Biochemist: The surface this nanobody covers is a helical stretch and the neighbouring strands of a stress-response A/B barrel domain-containing protein.

The target sequence is: MFRHVVMFTWTEAATEDQKTEVATRLRELPAVIGELRDYVVGADAGINEGNYDFAVVADFDSPEDYLVYRDHPTHRAVIAEFIAPIVASRAAVQYAF

The starting nanobody is: DVQLVESGGGLVQPGGSLRLSCAASGFTFSDSIMGWFRQAPGKEREFIGGINSGSGSTYYAVSVKGRFTISRDNSKNTLYLQMNSLRPEDTAVYYCAAEDPDSDDVANFFGYWGQGTLVTVSS

Backbone model:
């Protein structure tokens, strides 16, 4: 199995509706990207200061299946329409398990 | 080399219309997600809207939805922005942008930019 973990911070101008829309649109991806074996997204719970604002955890059978997801037109459209306009920073890690 | 060249900016009265063009070269235009941004004096750059690859769907910022229309002509490698019902707050430099297909950094998703064209909305 191959796991892709990414976190975002949002710009100060980002609205709650924009942040909610990101989660909604990402959760639609498993229906159209068959390579996603498990796909979990969520906003930070706000318990500790200094956390990032949002996380995505995506599981694949292989790194090759991750590349299909990375380059998938529907995934890139969600990035362009909903994420890129409000993202401030990104951090990611990927590992086999 | 990727090049994006905006044109069609100018002075227009409130309530007027203007059409911007963005001529693209140096990449496979039809495969690229394209976007329009603007920057008013003293303000941060604002996303206006975009259009998916191919003859793809369009999406817009709340501030311009219903007034602005994005289209593309893949045979001419040209992106368009039709601006209707213009307001003084639409005064800005307008930028055409293209996705960088090799970037996996969401913060730099739009990696290619034009030099901009000025739109002034004033009576």
């Amino acid at each position: 199995m191959f796991r892709h973990v990414v976190m975002f911070t949002w710009t100060e101008a980002a609205t709650e509706d924009q942040k909610t829309e990101v989660a909604t649109r990402l959760r639609e991806l498993p229906a159209v990207i068959g390579e996603l074996r498990d796909y979990v997204v969520g906003a930070d719970a706000g318990i500790n200061e200094g956390n990032y604002d949002f996380a995505v955890v995506a599981d694949f059978d292989s790194p090759e299946d991750y590349l299909v997801y990375r380059d998938h037109p529907t995934h890139r459209a969600v990035i362009a329409e909903f994420i890129a306009p409000i993202v401030a920073s990104r951090a990611a890690v990927q590992y086999a398990f | 080399d990727v090049q994006l060249v905006e044109s069609g900016g100018g002075l227009v009265q409130p309530g007027g219309s203007l059409r911007l063009s963005c001529a693209a070269s140096g990449f496979t235009f039809s495969d690229s997600i394209m976007g329009w941004f603007r920057q008013a004096p003293g303000k941060e750059r604002e996303f206006i809207g975009g259009i998916n690859s191919g003859s793809g769907s369009t999406y817009y910022a709340v501030s311009v939805k219903g007034r602005f229309t994005i289209s593309r002509d893949n045979s001419k490698n040209t992106l368009y922005l039709q601006m209707n019902s213009l307001r003084p707050e639409d005064t800005a430099v307008y930028y055409c942008a293209a996705e960088d297909p090799d970037s996996d950094d969401v913060a730099n998703f739009f990696g290619y930019w034009g030099q901009g064209t000025l739109v002034t909305v004033s009576s």

How should I read the comparisons?

Structural biologist: Every structure and binding outcome here is predicted by a model, and none is measured experimentally. Each mutant is made from the best design so far and compared with it. Numbering is sequential along each chain and follows no antibody scheme.

Biochemist: What does Val106Ile do, in the binder's CDR3?

Structural biologist: Predicted affinity decreases. Val106 sits against a hydrophobic cluster on the target, made of Phe8, Ile79 and Ile83. Isoleucine keeps the branching and adds just one carbon, which suggests that space is tight. The mutant cannot be placed reliably, so its contacts are unknown.

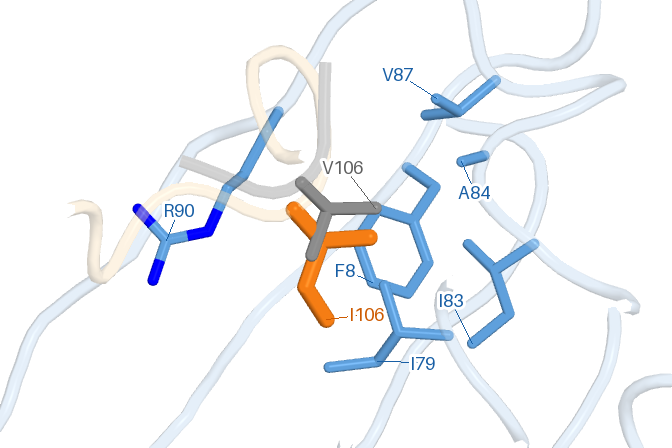
Val106Ile, with the old side chain gray, the new one orange, and target residues including Phe8, Ile79 and Ile83 blue. Throughout, dashed lines are the polar contacts of just the one model drawn; the description keeps to bonds found in a majority of the models.

Biochemist: And Ile33Phe, in CDR1?

Structural biologist: It scores far below the starting design. The binder's Ile33 rests on target Arg76 and Ala80, whereas the mutant has no dependable pose. A rigid aromatic ring may be too bulky to lie so close to the helix.

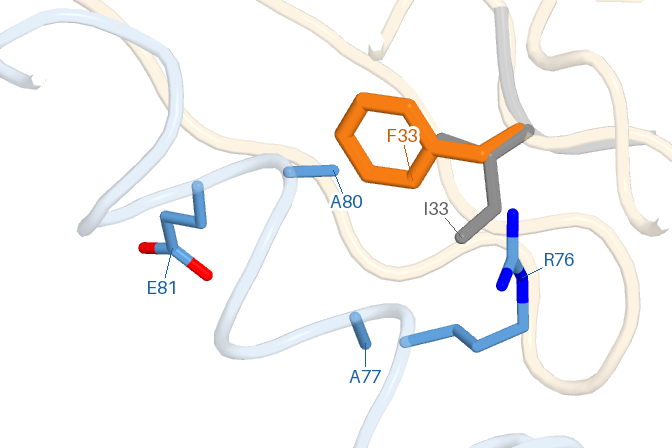
Ile33Phe laid onto the earlier design's pose, beside target Arg76, Ala77, Ala80 and Glu81.

Biochemist: How does Phe109Asn fare, in CDR3?

Structural biologist: By the model, it is much less likely to bind. The Phe109 ring covers Arg76, Ile79 and Ala80 on the target helix. No trustworthy arrangement emerges with asparagine, but a small polar amide would probably leave much of that surface uncovered.

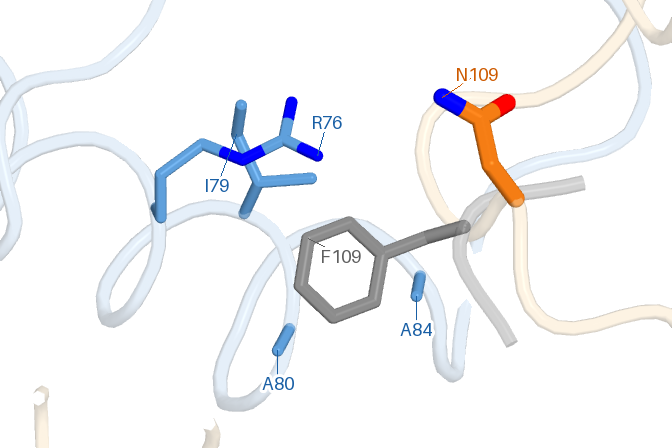
Phe109Asn with target Arg76, Ile79, Ala80 and Ala84.

Biochemist: What about Asp105Ser, in the same loop?

Structural biologist: It underperforms in silico. Asp105 only grazes target Arg90, and the mutant's placement is uncertain. Losing a negative charge near that arginine could matter, though so faint a contact does not really explain the result.

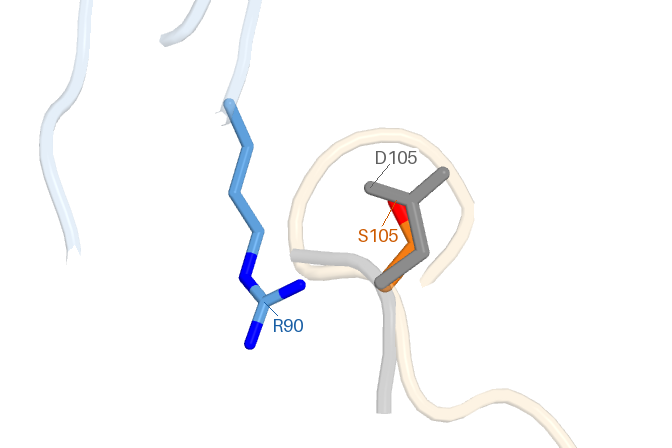
Asp105Ser beside target Arg90.

Biochemist: What happens with Phe109Trp?

Structural biologist: Predicted affinity is lower, though the drop is smaller than with asparagine. Tryptophan might preserve some of phenylalanine's aromatic packing against target Arg76, Ile79 and Ala80 while fitting less neatly. That is an inference, since the model does not settle on a pose.

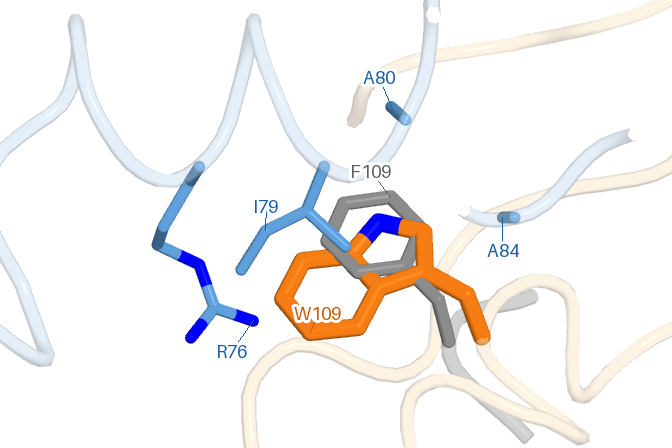
Phe109Trp with target Arg76, Ile79, Ala80 and Ala84.

Biochemist: And Tyr59Thr, in CDR2?

Structural biologist: Predicted affinity decreases sharply. The binder's Tyr59 lies across target Ala80 and Glu81, further along the same helix. Threonine is much shorter and probably cannot reach them, although its contacts cannot be read from so uncertain a complex.

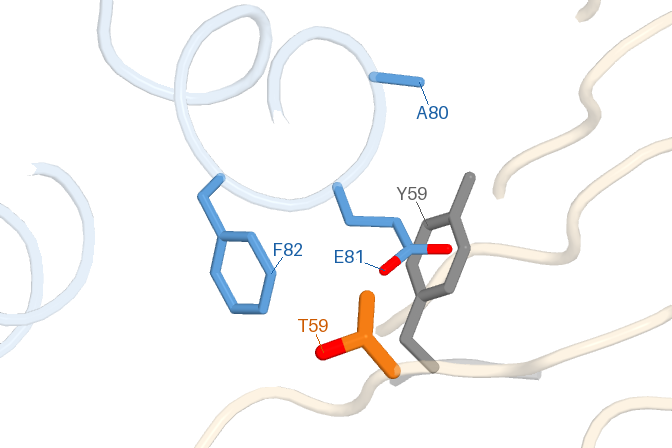
Tyr59Thr near target Ala80, Glu81 and Phe82.

Biochemist: How does Val106Phe compare?

Structural biologist: It scores below the starting design. Valine's fit against target Phe8, Ile79 and Ile83 gives way to a poorly defined binding mode. Phenylalanine is amply hydrophobic, so size or shape is the likelier problem, as with isoleucine.

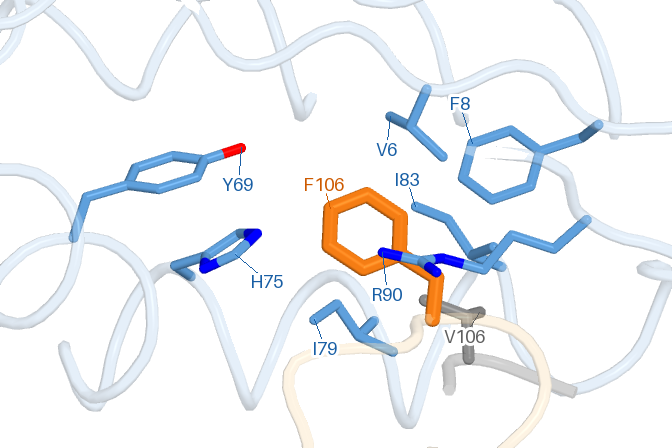
Val106Phe among target residues including Phe8, Tyr69, Ile79 and Ile83.

Biochemist: What does the charge reversal Asp105Lys do?

Structural biologist: That mutant is less likely to bind, by the model. Lysine might be repelled by target Arg90, which the aspartate brushes, but there is no reliable pose to show it. Neutral serine also loses ground, so the cost may lie in removing aspartate, perhaps through an effect on loop shape.

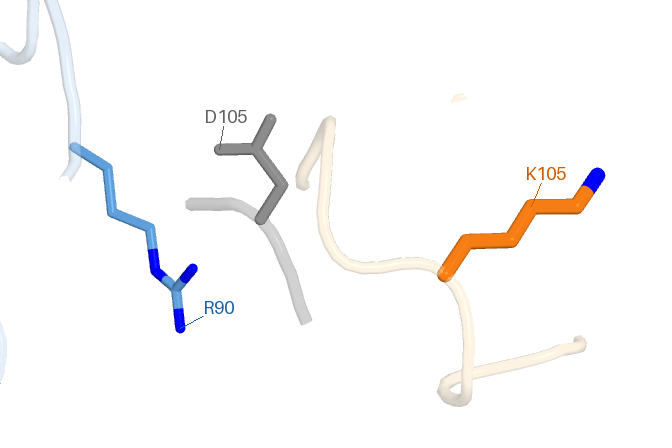
Asp105Lys laid onto the earlier design's pose, beside target Arg90.

Biochemist: And Tyr59Leu?

Structural biologist: It underperforms badly in silico. With leucine replacing the tyrosine that covers target Ala80 and Glu81, the model cannot position the binder with confidence. Taken with threonine, this suggests that the site favors tyrosine's reach, flat ring or hydroxyl, and that hydrophobicity alone is insufficient.

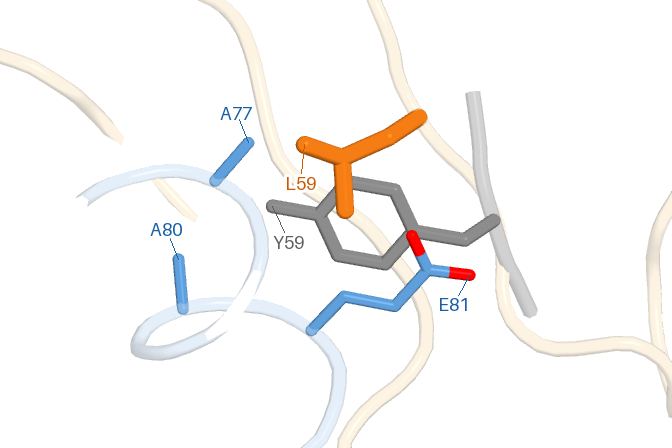
Tyr59Leu near target Ala77, Ala80 and Glu81.

Biochemist: Where does Val106Leu land?

Structural biologist: Its predicted affinity is lower. Leucine is longer than valine and branches further from the backbone, and how it would meet target Phe8, Ile79 and Ile83 is unresolved. Isoleucine, phenylalanine and leucine all add bulk and all fall short, consistent with a hollow that valine already fills.

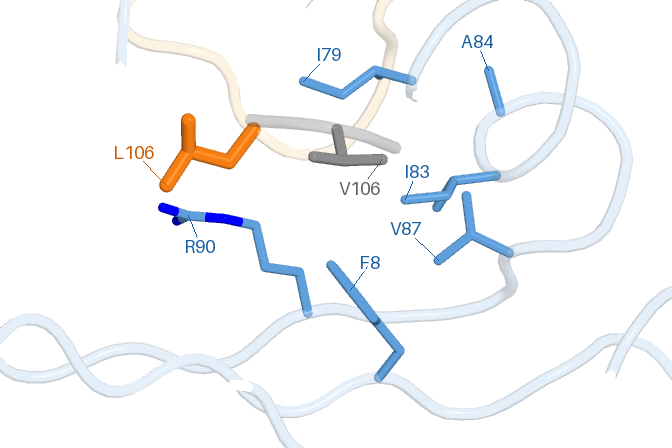
Val106Leu laid onto the earlier design's pose, with target residues including Phe8, Ile79 and Ile83.

Biochemist: What about Phe109Tyr?

Structural biologist: It scores far below the starting design. The only addition is a hydroxyl on the ring that meets target Arg76, Ile79 and Ala80. It might clash, or be buried without a hydrogen-bond partner, but the modelled complex is too doubtful to tell.

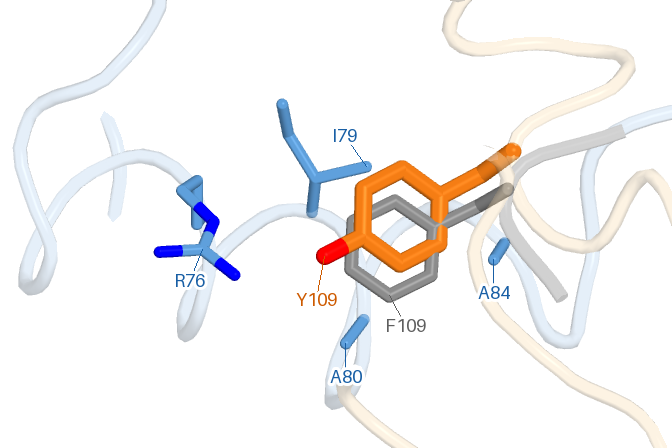
Phe109Tyr with target Arg76, Ile79, Ala80 and Ala84.

Biochemist: And Phe109Leu?

Structural biologist: Predicted affinity is much lower. Leucine is nonpolar but lacks the broad face that phenylalanine lays over target Arg76, Ile79 and Ala80, and no convincing pose results. The replacements together point to a need for a nonpolar ring of about phenylalanine's size.

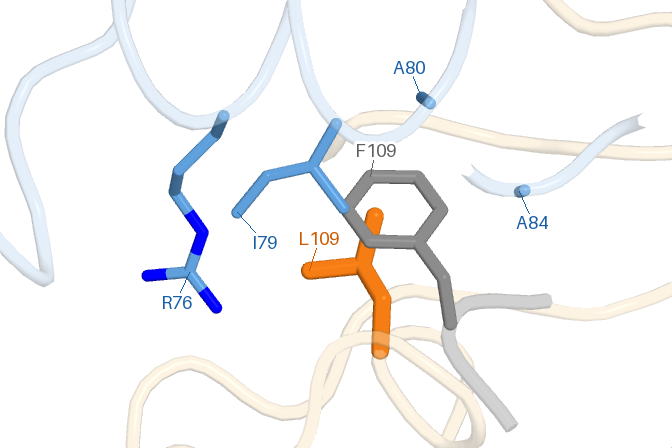
Phe109Leu with target Arg76, Ile79, Ala80 and Ala84.

Biochemist: What does Asp104Lys do, in CDR3?

Structural biologist: Predicted affinity is about unchanged. Both residues make a backbone hydrogen bond with target Arg90, which may be why the charge reversal is tolerated, even though lysine comes near the positive target Arg70. Elsewhere, a backbone hydrogen bond to target Arg76 is lost from binder Asp100 and gained by binder Asp31. The mutation is not kept, and the starting design remains the best design so far.

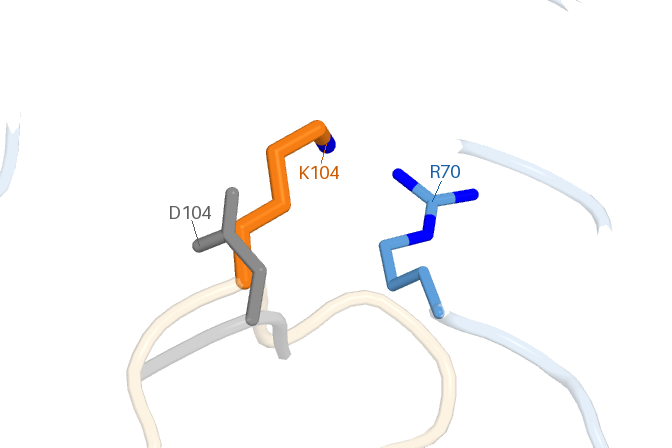
Asp104Lys beside target Arg70.

Biochemist: And its neighbour, Ser103Thr?

Structural biologist: It outperforms the starting design in silico. Serine hardly reaches target Arg76, whereas threonine makes a backbone hydrogen bond with it. Binder Asp104 also gains contact with target Arg70, and binder Val106 with target Val87. Threonine's branched side chain restricts the backbone, so it may hold CDR3 in a shape that sits closer to the target. Ser103Thr is carried forward.

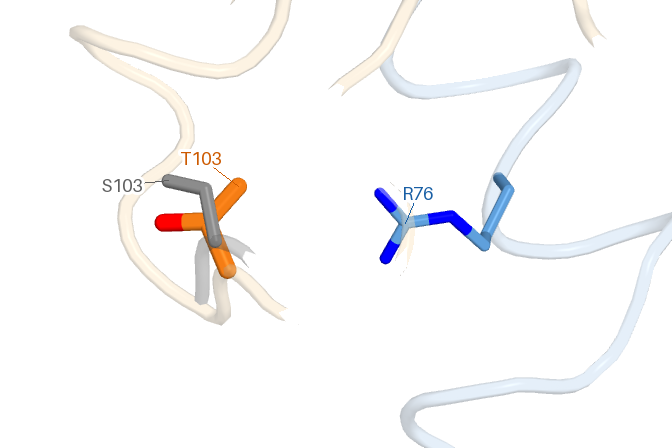
Ser103Thr beside target Arg76.

Biochemist: On that background, how does Ala107Val fare?

Structural biologist: Predicted affinity increases. In CDR3, Ala107 only skims target Val87 and Ala88, while valine nestles against Val87 and Ser89, where a target loop runs into a strand. Its extra methyl groups plausibly fill space that alanine leaves open. The best design so far now carries Ser103Thr and Ala107Val.

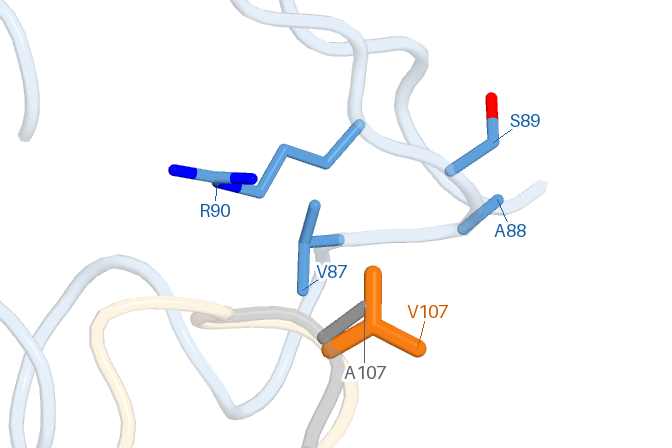
Ala107Val with target Val87, Ala88, Ser89 and Arg90.

Biochemist: What happens with Ile33Asp?

Structural biologist: By the model, it is far less likely to bind than the best design so far. Isoleucine offers a nonpolar surface to target Arg76 and Ala80. One might expect aspartate to pair with the arginine, but no credible pose supports that. Since phenylalanine also does poorly, the position seems to need moderate aliphatic bulk, and Ile33 stays.

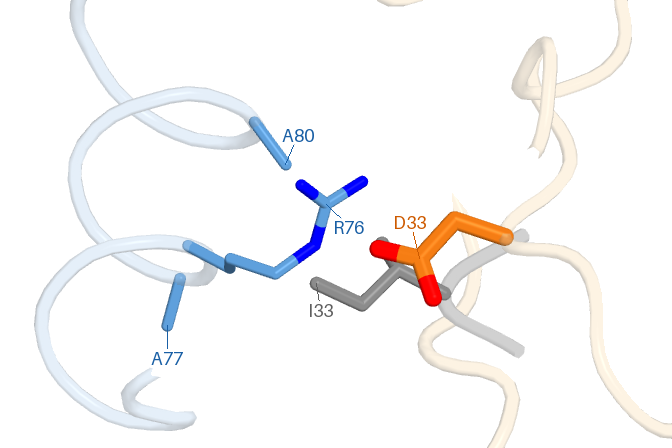
Ile33Asp near target Arg76, Ala77 and Ala80.

Biochemist: And Asp100Arg, in CDR3?

Structural biologist: It scores above the best design so far and is kept. Arginine retains the aspartate's backbone hydrogen bond to target Arg76, and the changes lie elsewhere. Binder Asn52 now touches target Ala77, and binder Asp102 forms a salt bridge with target Arg70, while also approaching the like-charged target Asp71. Binder Phe47 loses contact with target Pro85, as does binder Asp105 with target Arg90. The gain may come from a shift in how the loop sits, since the arginine's own contacts do not explain it.

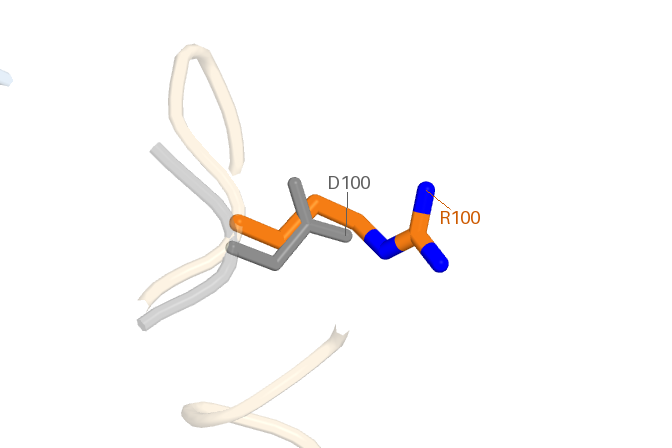
Asp100Arg, with no target residue close enough to be drawn.

Biochemist: Which design is best overall?

Structural biologist: The one combining Ser103Thr, Ala107Val and Asp100Arg. Its predicted affinity is far higher than that of the starting design, and its interface is modelled with confidence.

Its sequence is: DVQLVESGGGLVQPGGSLRLSCAASGFTFSDSIMGWFRQAPGKEREFIGGINSGSGSTYYAVSVKGRFTISRDNSKNTLYLQMNSLRPEDTAVYYCAAERPDTDDVVNFFGYWGQGTLVTVSS

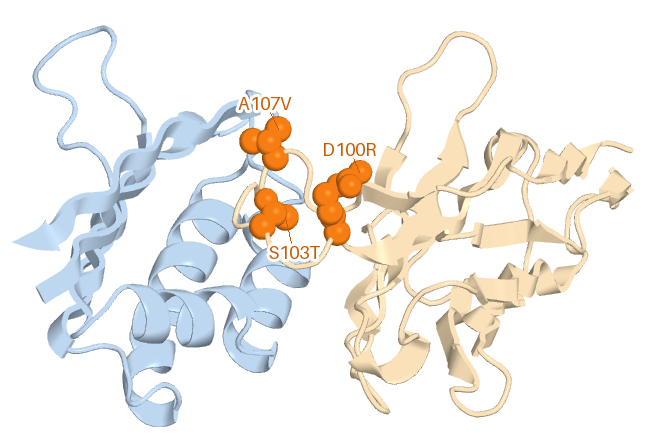
The whole final complex, with the target pale blue, the binder pale orange, and the side chains that differ from the start as orange spheres.

Biochemist: So what does this target want from a binder?

Structural biologist: The predictions favor closely fitted packing along the target helix from Arg76 to Ile83. On the binder, that means a medium aliphatic side chain at Ile33, tyrosine at position 59, and a plain phenyl ring at Phe109, all converging on target Ala80. They also favor compact valines at binder positions 106 and 107, the first against target Phe8, Ile79, Ile83 and Val87, and the second against Val87 and Ser89.

Around that core, the favored design engages the target's arginines. Target Arg76 takes a salt bridge from binder Glu99 and backbone hydrogen bonds from Arg100 and Thr103, whose side chains may help by shaping CDR3. Binder Asp102 pairs with target Arg70. Binder Asp104 pairs with target Arg90 and hydrogen-bonds to target Tyr66, although lysine is tolerated at position 104 in the starting design.

The predictions argue against enlarging the binder's Val106, trading Tyr59 for a smaller non-aromatic residue, or putting a ring or an acid at position 33. They also disfavor making Phe109 smaller, larger or more polar and, for less clear reasons, replacing Asp105 with serine or lysine. Where side chains already fit snugly they favor leaving them alone, while modest, branched additions are favored at the lightly touching positions 103 and 107.